The target was a galectin-related protein-like sequence from Syngnathinae, possibly a single domain of the protein: MAAEQSAARTQRKKWKSSSEKSKVNMSQQEVQTHLAVPFRGDITGGLHPGKKVVIFAVLDSHPDRFYMALTCGCGTIREPPPDVALELCVRFKERQVLRRACVKGGWGAADCAVPFFPFIQGQPFKMEVQCQHAGFLVFLDGQRLFHFHHRVAPLHLVDTLWVRGSVAISKLA

The starting design was a 75-residue minibinder: SREEIRREAIRILERRLADARRDPFAADSLPGMGFQELRVMLADEGLVPDTGDEPRDNEEYIAQIEATLRALRSQ

Modelled complex:
Amino acid sequence: MAAEQSAARTQRKKWKSSSEKSKVNMSQQEVQTHLAVPFRGDITGGLHPGKKVVIFAVLDSHPDRFYMALTCGCGTIREPPPDVALELCVRFKERQVLRRACVKGGWGAADCAVPFFPFIQGQPFKMEVQCQHAGFLVFLDGQRLFHFHHRVAPLHLVDTLWVRGSVAISKLA
Amino acid sequence: SREEIRREAIRILERRLADARRDPFAADSLPGMGFQELRVMLADEGLVPDTGDEPRDNEEYIAQIEATLRALRSQ
């Protein structure tokens, strides 16, 4: 019990320290900065098996929802809309992690079940999205949250990350 | 041009409305998230009135799309 609480406190202190270093990045060699939400950023060269996207963020005090998406291109109002390799929506009132893909304007079936709902209002978290050959494996604070089979190919066309909603991004990696 | 923006917005929103009617999660999708950006652009062009908050559910999303289409289609 004490060792677990100490490790969790150390991890939170590490994240706060990394966030503070990002705020004063002119004096550091790091290129990480606090990032505005809604966020859109490029994944240079797109995805491939072995690539991962890591999001360090802090939930709002009273979050409603937040979203993360990996898409083929960045247009939100064009036709046809971009393919969405993975879109997840964390729904706090429902305690769900909705995830889907969109192929040529068609949304597939949603999956909402998670083994646990790990998001705590006002708290930092680390989300890791690992692109594997068969799909995306998603972790929250080092614990496996879900696997999502690929529905969009080729993976290198998946070149855009979106983050929106009741979160603040402290670092992307 | 402004008239081209209006026509394209109608085309996009008609497809978004059809999608939202078949998909109970459309309000939480990427096109649904982009709907507020589109309304702001259209309001800046004087094509629709400035409107309020994001929809809270799919029913509100559908209603907001319908209202936006009515505004674009009116004289």
């Amino acid at each position: 019990m004490a060792a677990e609480q100490s490790a969790a406190r150390t991890q939170r202190k590490k994240w706060k320290s990394s966030s503070e270093k990002s705020k004063v990045n002119m004096s550091q060699q790091e290129v990480q900065t606090h990032l505005a939400v809604p966020f859109r950023g490029d994944i240079t060269g797109g995805l491939h098996p072995g690539k991962k996207v890591v999001i360090f963020a802090v939930l709002d005090s009273h979050p409603d929802r937040f979203y993360m998406a990996l898409t083929c291109g960045c247009g939100t109002i064009r036709e046809p809309p971009p393919d969405v390799a993975l879109e997840l929506c964390v729904r706090f009132k429902e305690r769900q992690v909705l995830r889907r893909a969109c192929v040529k304007g068609g949304w597939g079936a949603a999956d909402c079940a998670v083994p646990f709902f790990p998001f705590i209002q006002g708290q930092p978290f680390k989300m890791e999205v690992q692109c594997q050959h068969a799909g995306f494996l998603v972790f929250l604070d080092g614990q496996r949250l879900f696997h999502f089979h690929h529905r969009v190919a080729p993976l290198h066309l998946v070149d855009t990350l979106w983050v929106r909603g009741s979160v603040a991004i402290s670092k992307l990696a | 041009s402004r008239e081209e923006i209006r026509r394209e917005a109608i085309r996009i929103l008609e497809r978004r409305l059809a999608d939202a009617r078949r998909d109970p999660f459309a309000a939480d999708s990427l096109p649904g998230m982009g709907f507020q950006e589109l309304r702001v652009m259209l309001a800046d062009e004087g094509l629709v009135p400035d409107t309020g908050d994001e929809p809270r559910d799919n029913e509100e999303y559908i209603a907001q799309i319908e209202a936006t289409l009515r505004a674009l289609r009116s004289q």

The site comprised a set of target strands, carrying R65, Y67, E87, L98, R100, W107, W162 and R164, and a target loop that included T76, I77 and E79. The binder's first helix lay along this loop, with I12 against I77 and with R15 and R16 forming salt bridges to E79. In the following binder loop, D23 and D28 paired with target R100 and R65, and F25 rested on target L98. The second helix placed L30, P31 and M33 against the strands and directed E37, L38 and M41 toward the target loop. All structures and binding outcomes were computational predictions, and none was measured experimentally. Each candidate carried one substitution and was compared with the best design so far.

L to G at position 38 in the binder was expected to lower affinity for the target. L38, in the second helix, had rested against target I77, and the glycine candidate could not be docked with confidence. Glycine removes that nonpolar surface and tends to destabilize helices, either of which could explain the result. Leucine was kept.

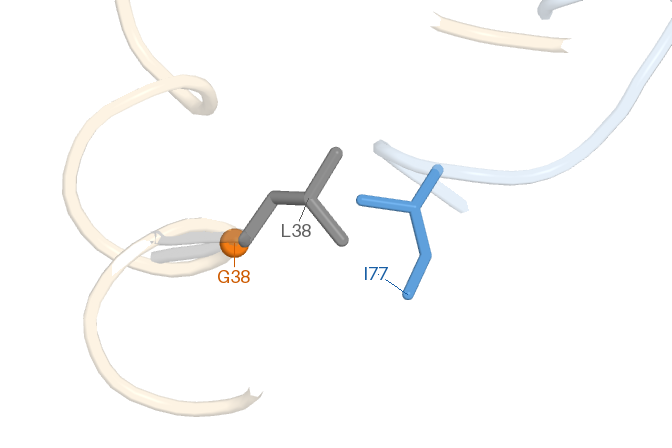
L to G at binder position 38, superimposed near target I77, with the old side chain in gray, the new residue in orange and target residues in blue. Only one of the repeated predictions is pictured each time, with dashes for its possible hydrogen bonds; the discussion ignores those that don't recur across predictions.

D to R at position 19 gave a likely better binder. D19, in the first helix, had only grazed target G105, whereas R19 formed a salt bridge with target E79. The longer, positive side chain probably suited this acidic loop residue better than an aspartate of like charge. The candidate became the best design so far.

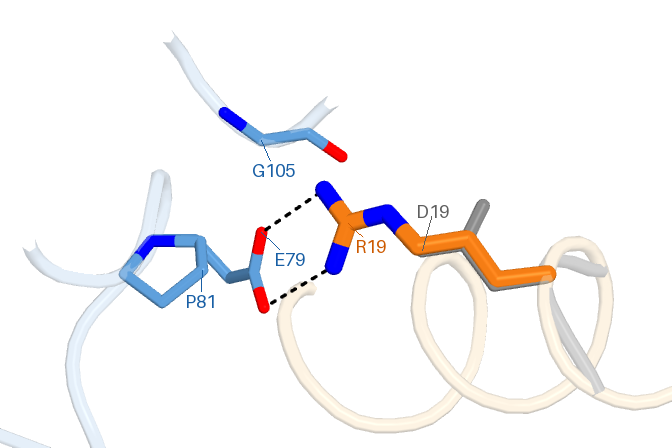
D to R at binder position 19, superimposed near target E79, P81 and G105.

The binder with F to D at position 25 was predicted to bind less avidly. F25, in the loop between the first two helices, had lain against target R91, L98 and A110, with a backbone hydrogen bond to R100. D25 still touched L98 and made a salt bridge with R91, but lost the other contacts. The new charge pair apparently did not replace the broad surface of the ring, and F25 was retained.

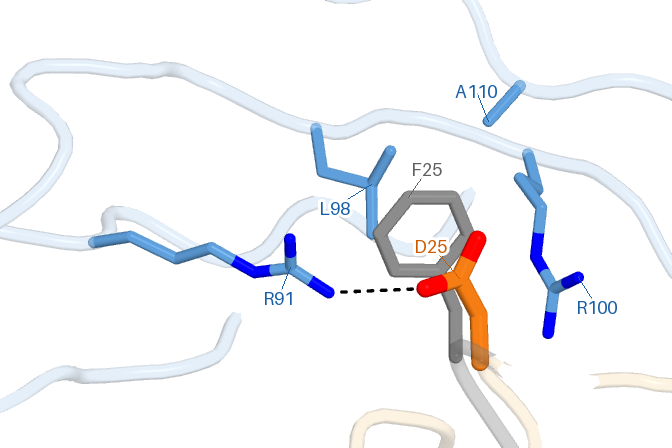
F to D at binder position 25, with target R91, L98, R100 and A110.

M to I at position 33 was computed to be strongly affinity-reducing. M33, in the second helix, had contacted target Y67 and R164, but no reliable pose emerged with isoleucine. The stiffer side chain may have fitted poorly, although there were no new contacts from which to judge. The substitution was dropped.

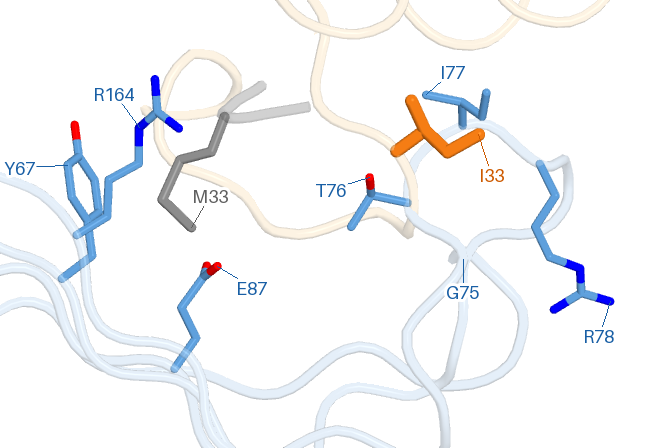
M to I at binder position 33, superimposed near target Y67, T76, E87 and R164.

R to P at position 16 was expected to lower affinity sharply. R16 had donated hydrogen bonds to the backbone of target T76 and R78 and had formed a salt bridge with E79. The placement of the proline candidate was uncertain. Proline can supply none of these interactions and probably also distorted the first helix, so arginine stayed.

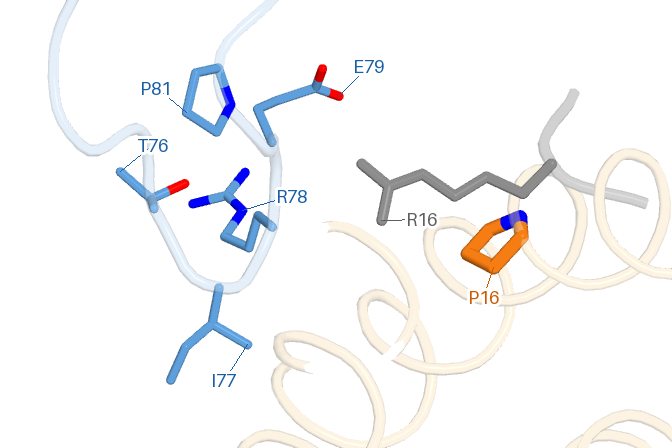
R to P at binder position 16, with the target loop residues T76, I77, R78, E79 and P81.

E to D at position 37 produced a likely poorer binder. E37, in the second helix, had touched target W15 and hydrogen-bonded to target T76. D37 only contacted target I77, which binder M41 no longer did. Because the charge was unchanged, the shorter reach of aspartate was a plausible cause. Glutamate was kept.

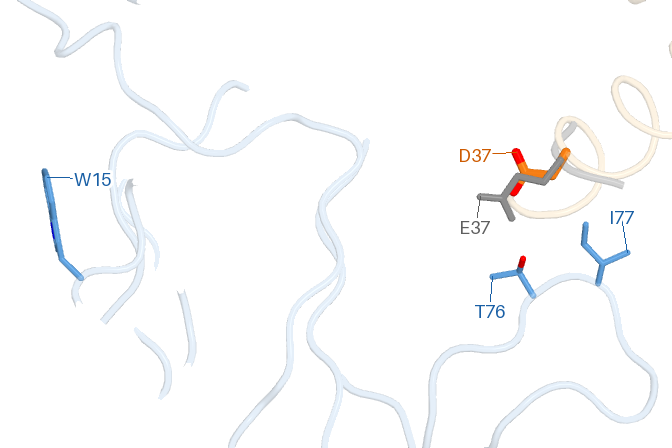
E to D at binder position 37, with target W15, T76 and I77.

With M to V at position 33, the binder was predicted to bind about as avidly as the best design so far. V33 kept the contact with target R164 and exchanged Y67 for W15, while binder D28 lost a salt bridge to target R91. Valine branches at the same carbon as isoleucine, so branching alone could not account for the isoleucine result, and the contacts left the difference unexplained. Methionine remained.

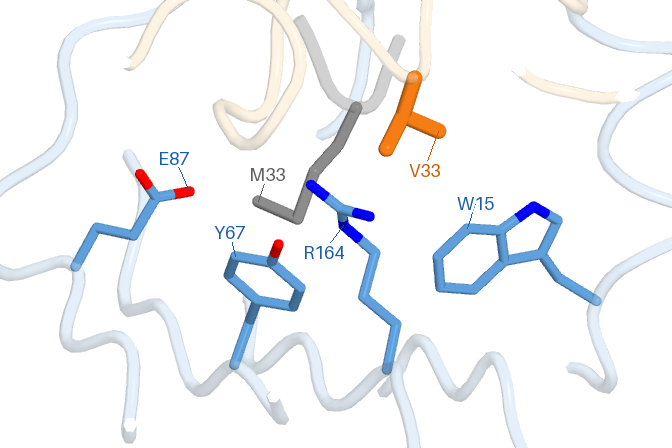
M to V at binder position 33, with target W15, Y67, E87 and R164.

R to E at position 16 was modelled as affinity-reducing. E16 made no persistent contact in place of the arginine's bonds to the target loop, and the pose shifted. Binder R19 left target E79 and came near the like-charged target R100, while binder I12 and L30 lost contacts with the loop. New contacts from binder M33 and Q36 to target W15 did not compensate. Together with the proline result, this suggested that R16 anchored the first helix, and it was retained.

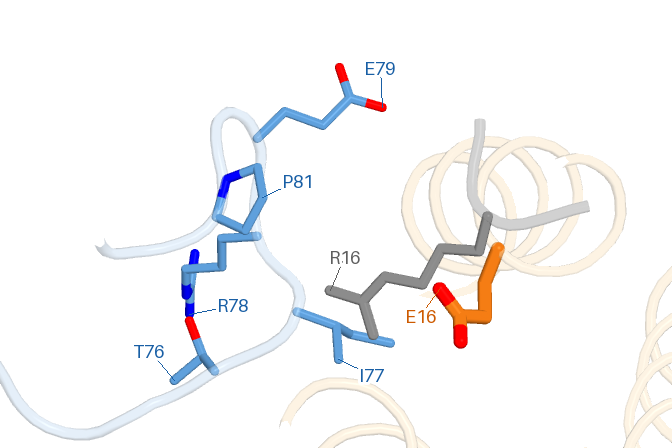
R to E at binder position 16, with target T76, I77, R78, E79 and P81.

E to K at position 37 was expected to leave affinity essentially intact. K37 gave up the hydrogen bond to target T76 and only brushed Q11, T76, I77 and W162. Binder S29 gained a backbone hydrogen bond to target R164, while binder E54 lost its salt bridge to that residue. Tolerance of a charge reversal, but not of aspartate, suggested that length mattered more here than charge. The substitution was not carried forward.

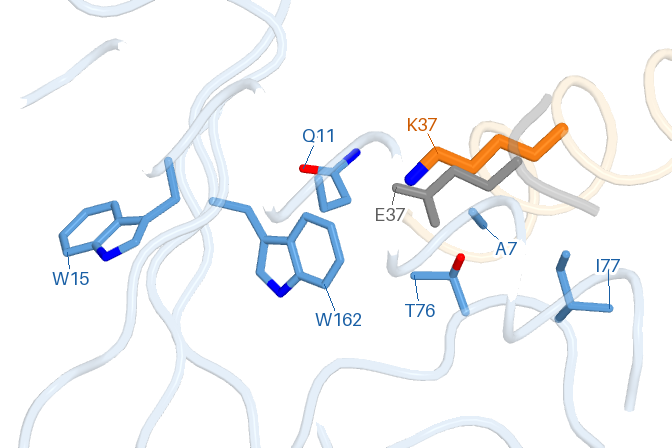
E to K at binder position 37, with target Q11, W15, T76, I77 and W162.

R to W at position 15 gave what was likely a much poorer binder. Binder R15, in the first helix, had lain against target E79, and the tryptophan candidate adopted no dependable pose. A bulky, neutral ring was probably a poor match for this acidic part of the loop. Arginine was kept.

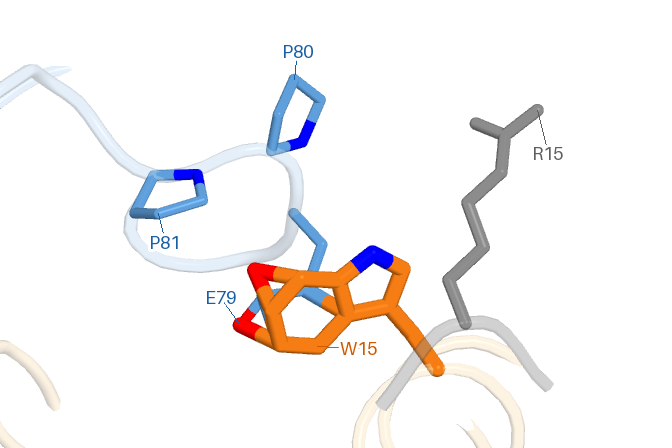
R to W at binder position 15, with target E79, P80 and P81.

The binder with D to S at position 44 was predicted to bind less avidly. Neither residue at this second-helix position contacted the target consistently, although binder L30 lost its contact with target V84, and binder M41 its contact with target I77. The effect was presumably indirect, and the contacts did not establish its cause. Aspartate stayed.

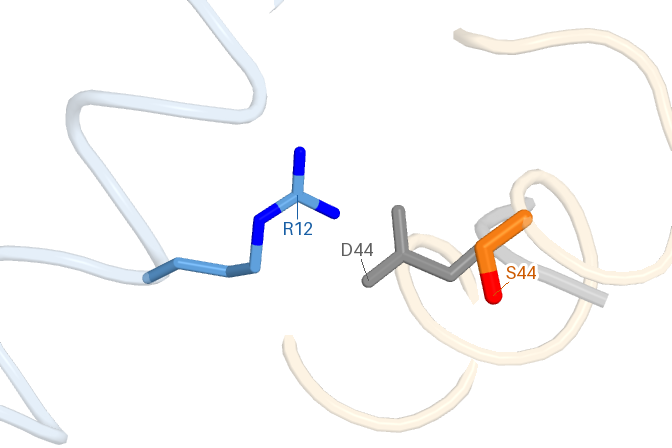
D to S at binder position 44, with target R12.

G to S at position 32 was computed to be strongly affinity-enhancing. Neither residue, early in the second helix, engaged the target steadily. Elsewhere, binder R16 gained a hydrogen bond to the backbone of target I77, D28 settled against target R65, and the S29 backbone bonded to target R164. Binder L30, M33 and M41 lost contacts with target V84, Y67 and I77, respectively. These exchanges did not clearly explain so large a gain, but replacing a flexible glycine may have steadied the helix. The candidate became the best design so far.

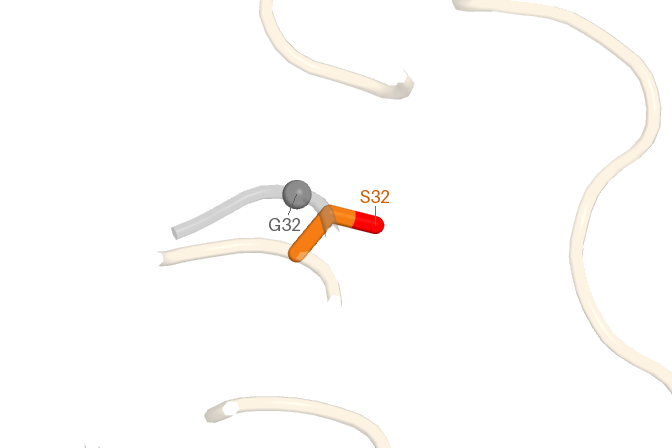
G to S at binder position 32, with no target residue close enough to be drawn.

L to F at position 30 was expected to lower affinity. L30, at the start of the second helix, had contacted target T76 and W162, with a backbone hydrogen bond to E87. F30 kept these and added target T71, P82 and V84, but binder R16 lost its bond to the I77 backbone. Broader contact therefore brought no predicted benefit, perhaps because the ring crowded the target loop. Leucine was retained.

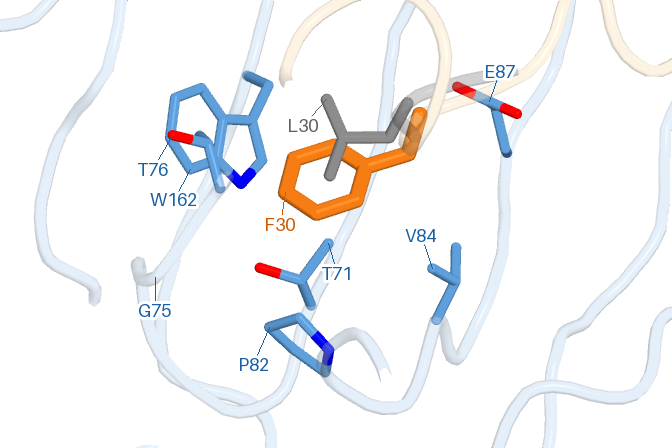
L to F at binder position 30, with target T71, T76, P82, V84, E87 and W162.

M to Y at position 33 yielded a likely better binder. M33 had by then lain against target W162 and R164, and Y33 extended this contact to target W15 and P38. The hydrogen bonds from binder R16 to target I77 and from binder S29 to target R164 were lost. A flat aromatic ring probably covered this tryptophan-rich surface better than the aliphatic side chains tried there. The candidate, which also carried R19 and S32, became the best design so far.

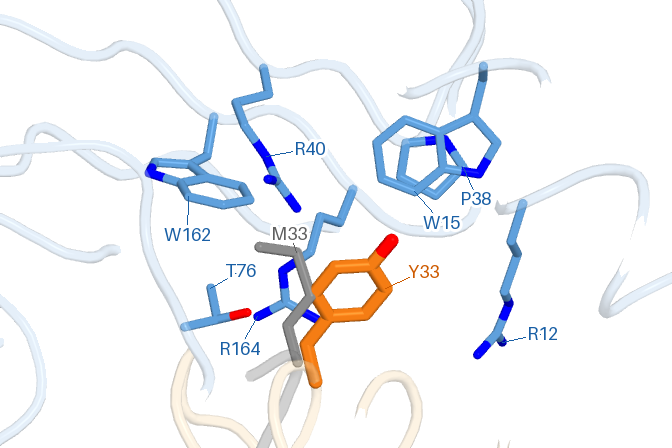
M to Y at binder position 33, with target W15, P38, W162 and R164.

With D to G at position 53, the binder was predicted to bind about as avidly as before. This position lay in a loop beyond the second helix, and neither residue made lasting contact with the target, consistent with a minor role. The substitution was not adopted.

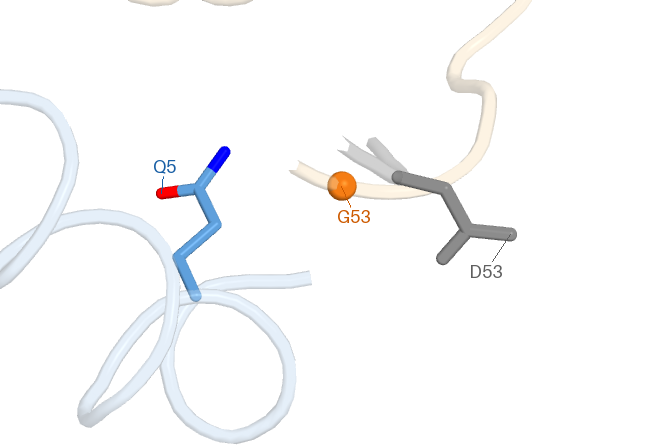
D to G at binder position 53, with target Q5.

E to D at position 37, now in the design carrying S32 and Y33, was modelled as strongly affinity-reducing. E37 had formed a salt bridge with target R40 in addition to its hydrogen bond to T76. D37 lost both and touched target Q11 instead, while binder V40 gained a contact with target T10. Aspartate again appeared too short, and the lost salt bridge may explain why the penalty was larger than before. Glutamate was kept.

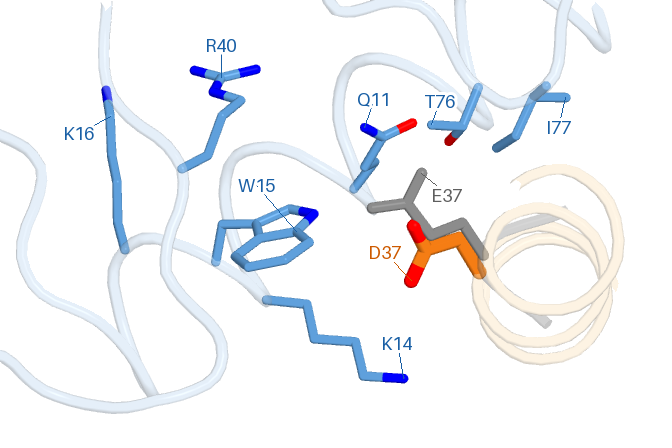
E to D at binder position 37, with target Q11, W15, R40 and T76.

The best design overall carried D to R at position 19, G to S at position 32 and M to Y at position 33. It had a confidently modelled interface and was predicted to bind far better than the starting design.

Its sequence was: SREEIRREAIRILERRLARARRDPFAADSLPSYGFQELRVMLADEGLVPDTGDEPRDNEEYIAQIEATLRALRSQ

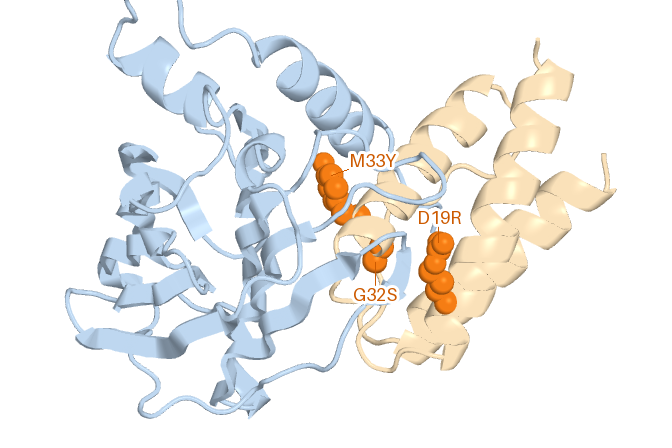
The whole final complex, with the target in pale blue, the binder in pale orange and the side chains that differ from the start as orange spheres.

The predictions favored arginines at binder positions 15, 16 and 19 around target E79, with R16 also bonding to the loop backbone, and leucine at position 38 beside I12 against target I77. Over the strands, they favored phenylalanine at position 25, leucine at 30, and tyrosine at 33 against target W15, P38, W162 and R164. Position 37 suited a long side chain, with glutamate reaching target R40 and T76, and position 32 preferred serine to glycine despite lacking steady contact. Binder D23 and D28 paired with target arginines, and S29 and P31 lay against target W107, but these positions were not varied. The predictions disfavored tryptophan at 15, proline or glutamate at 16, aspartate at 25 or 37, phenylalanine at 30, isoleucine at 33, glycine at 38 and serine at 44.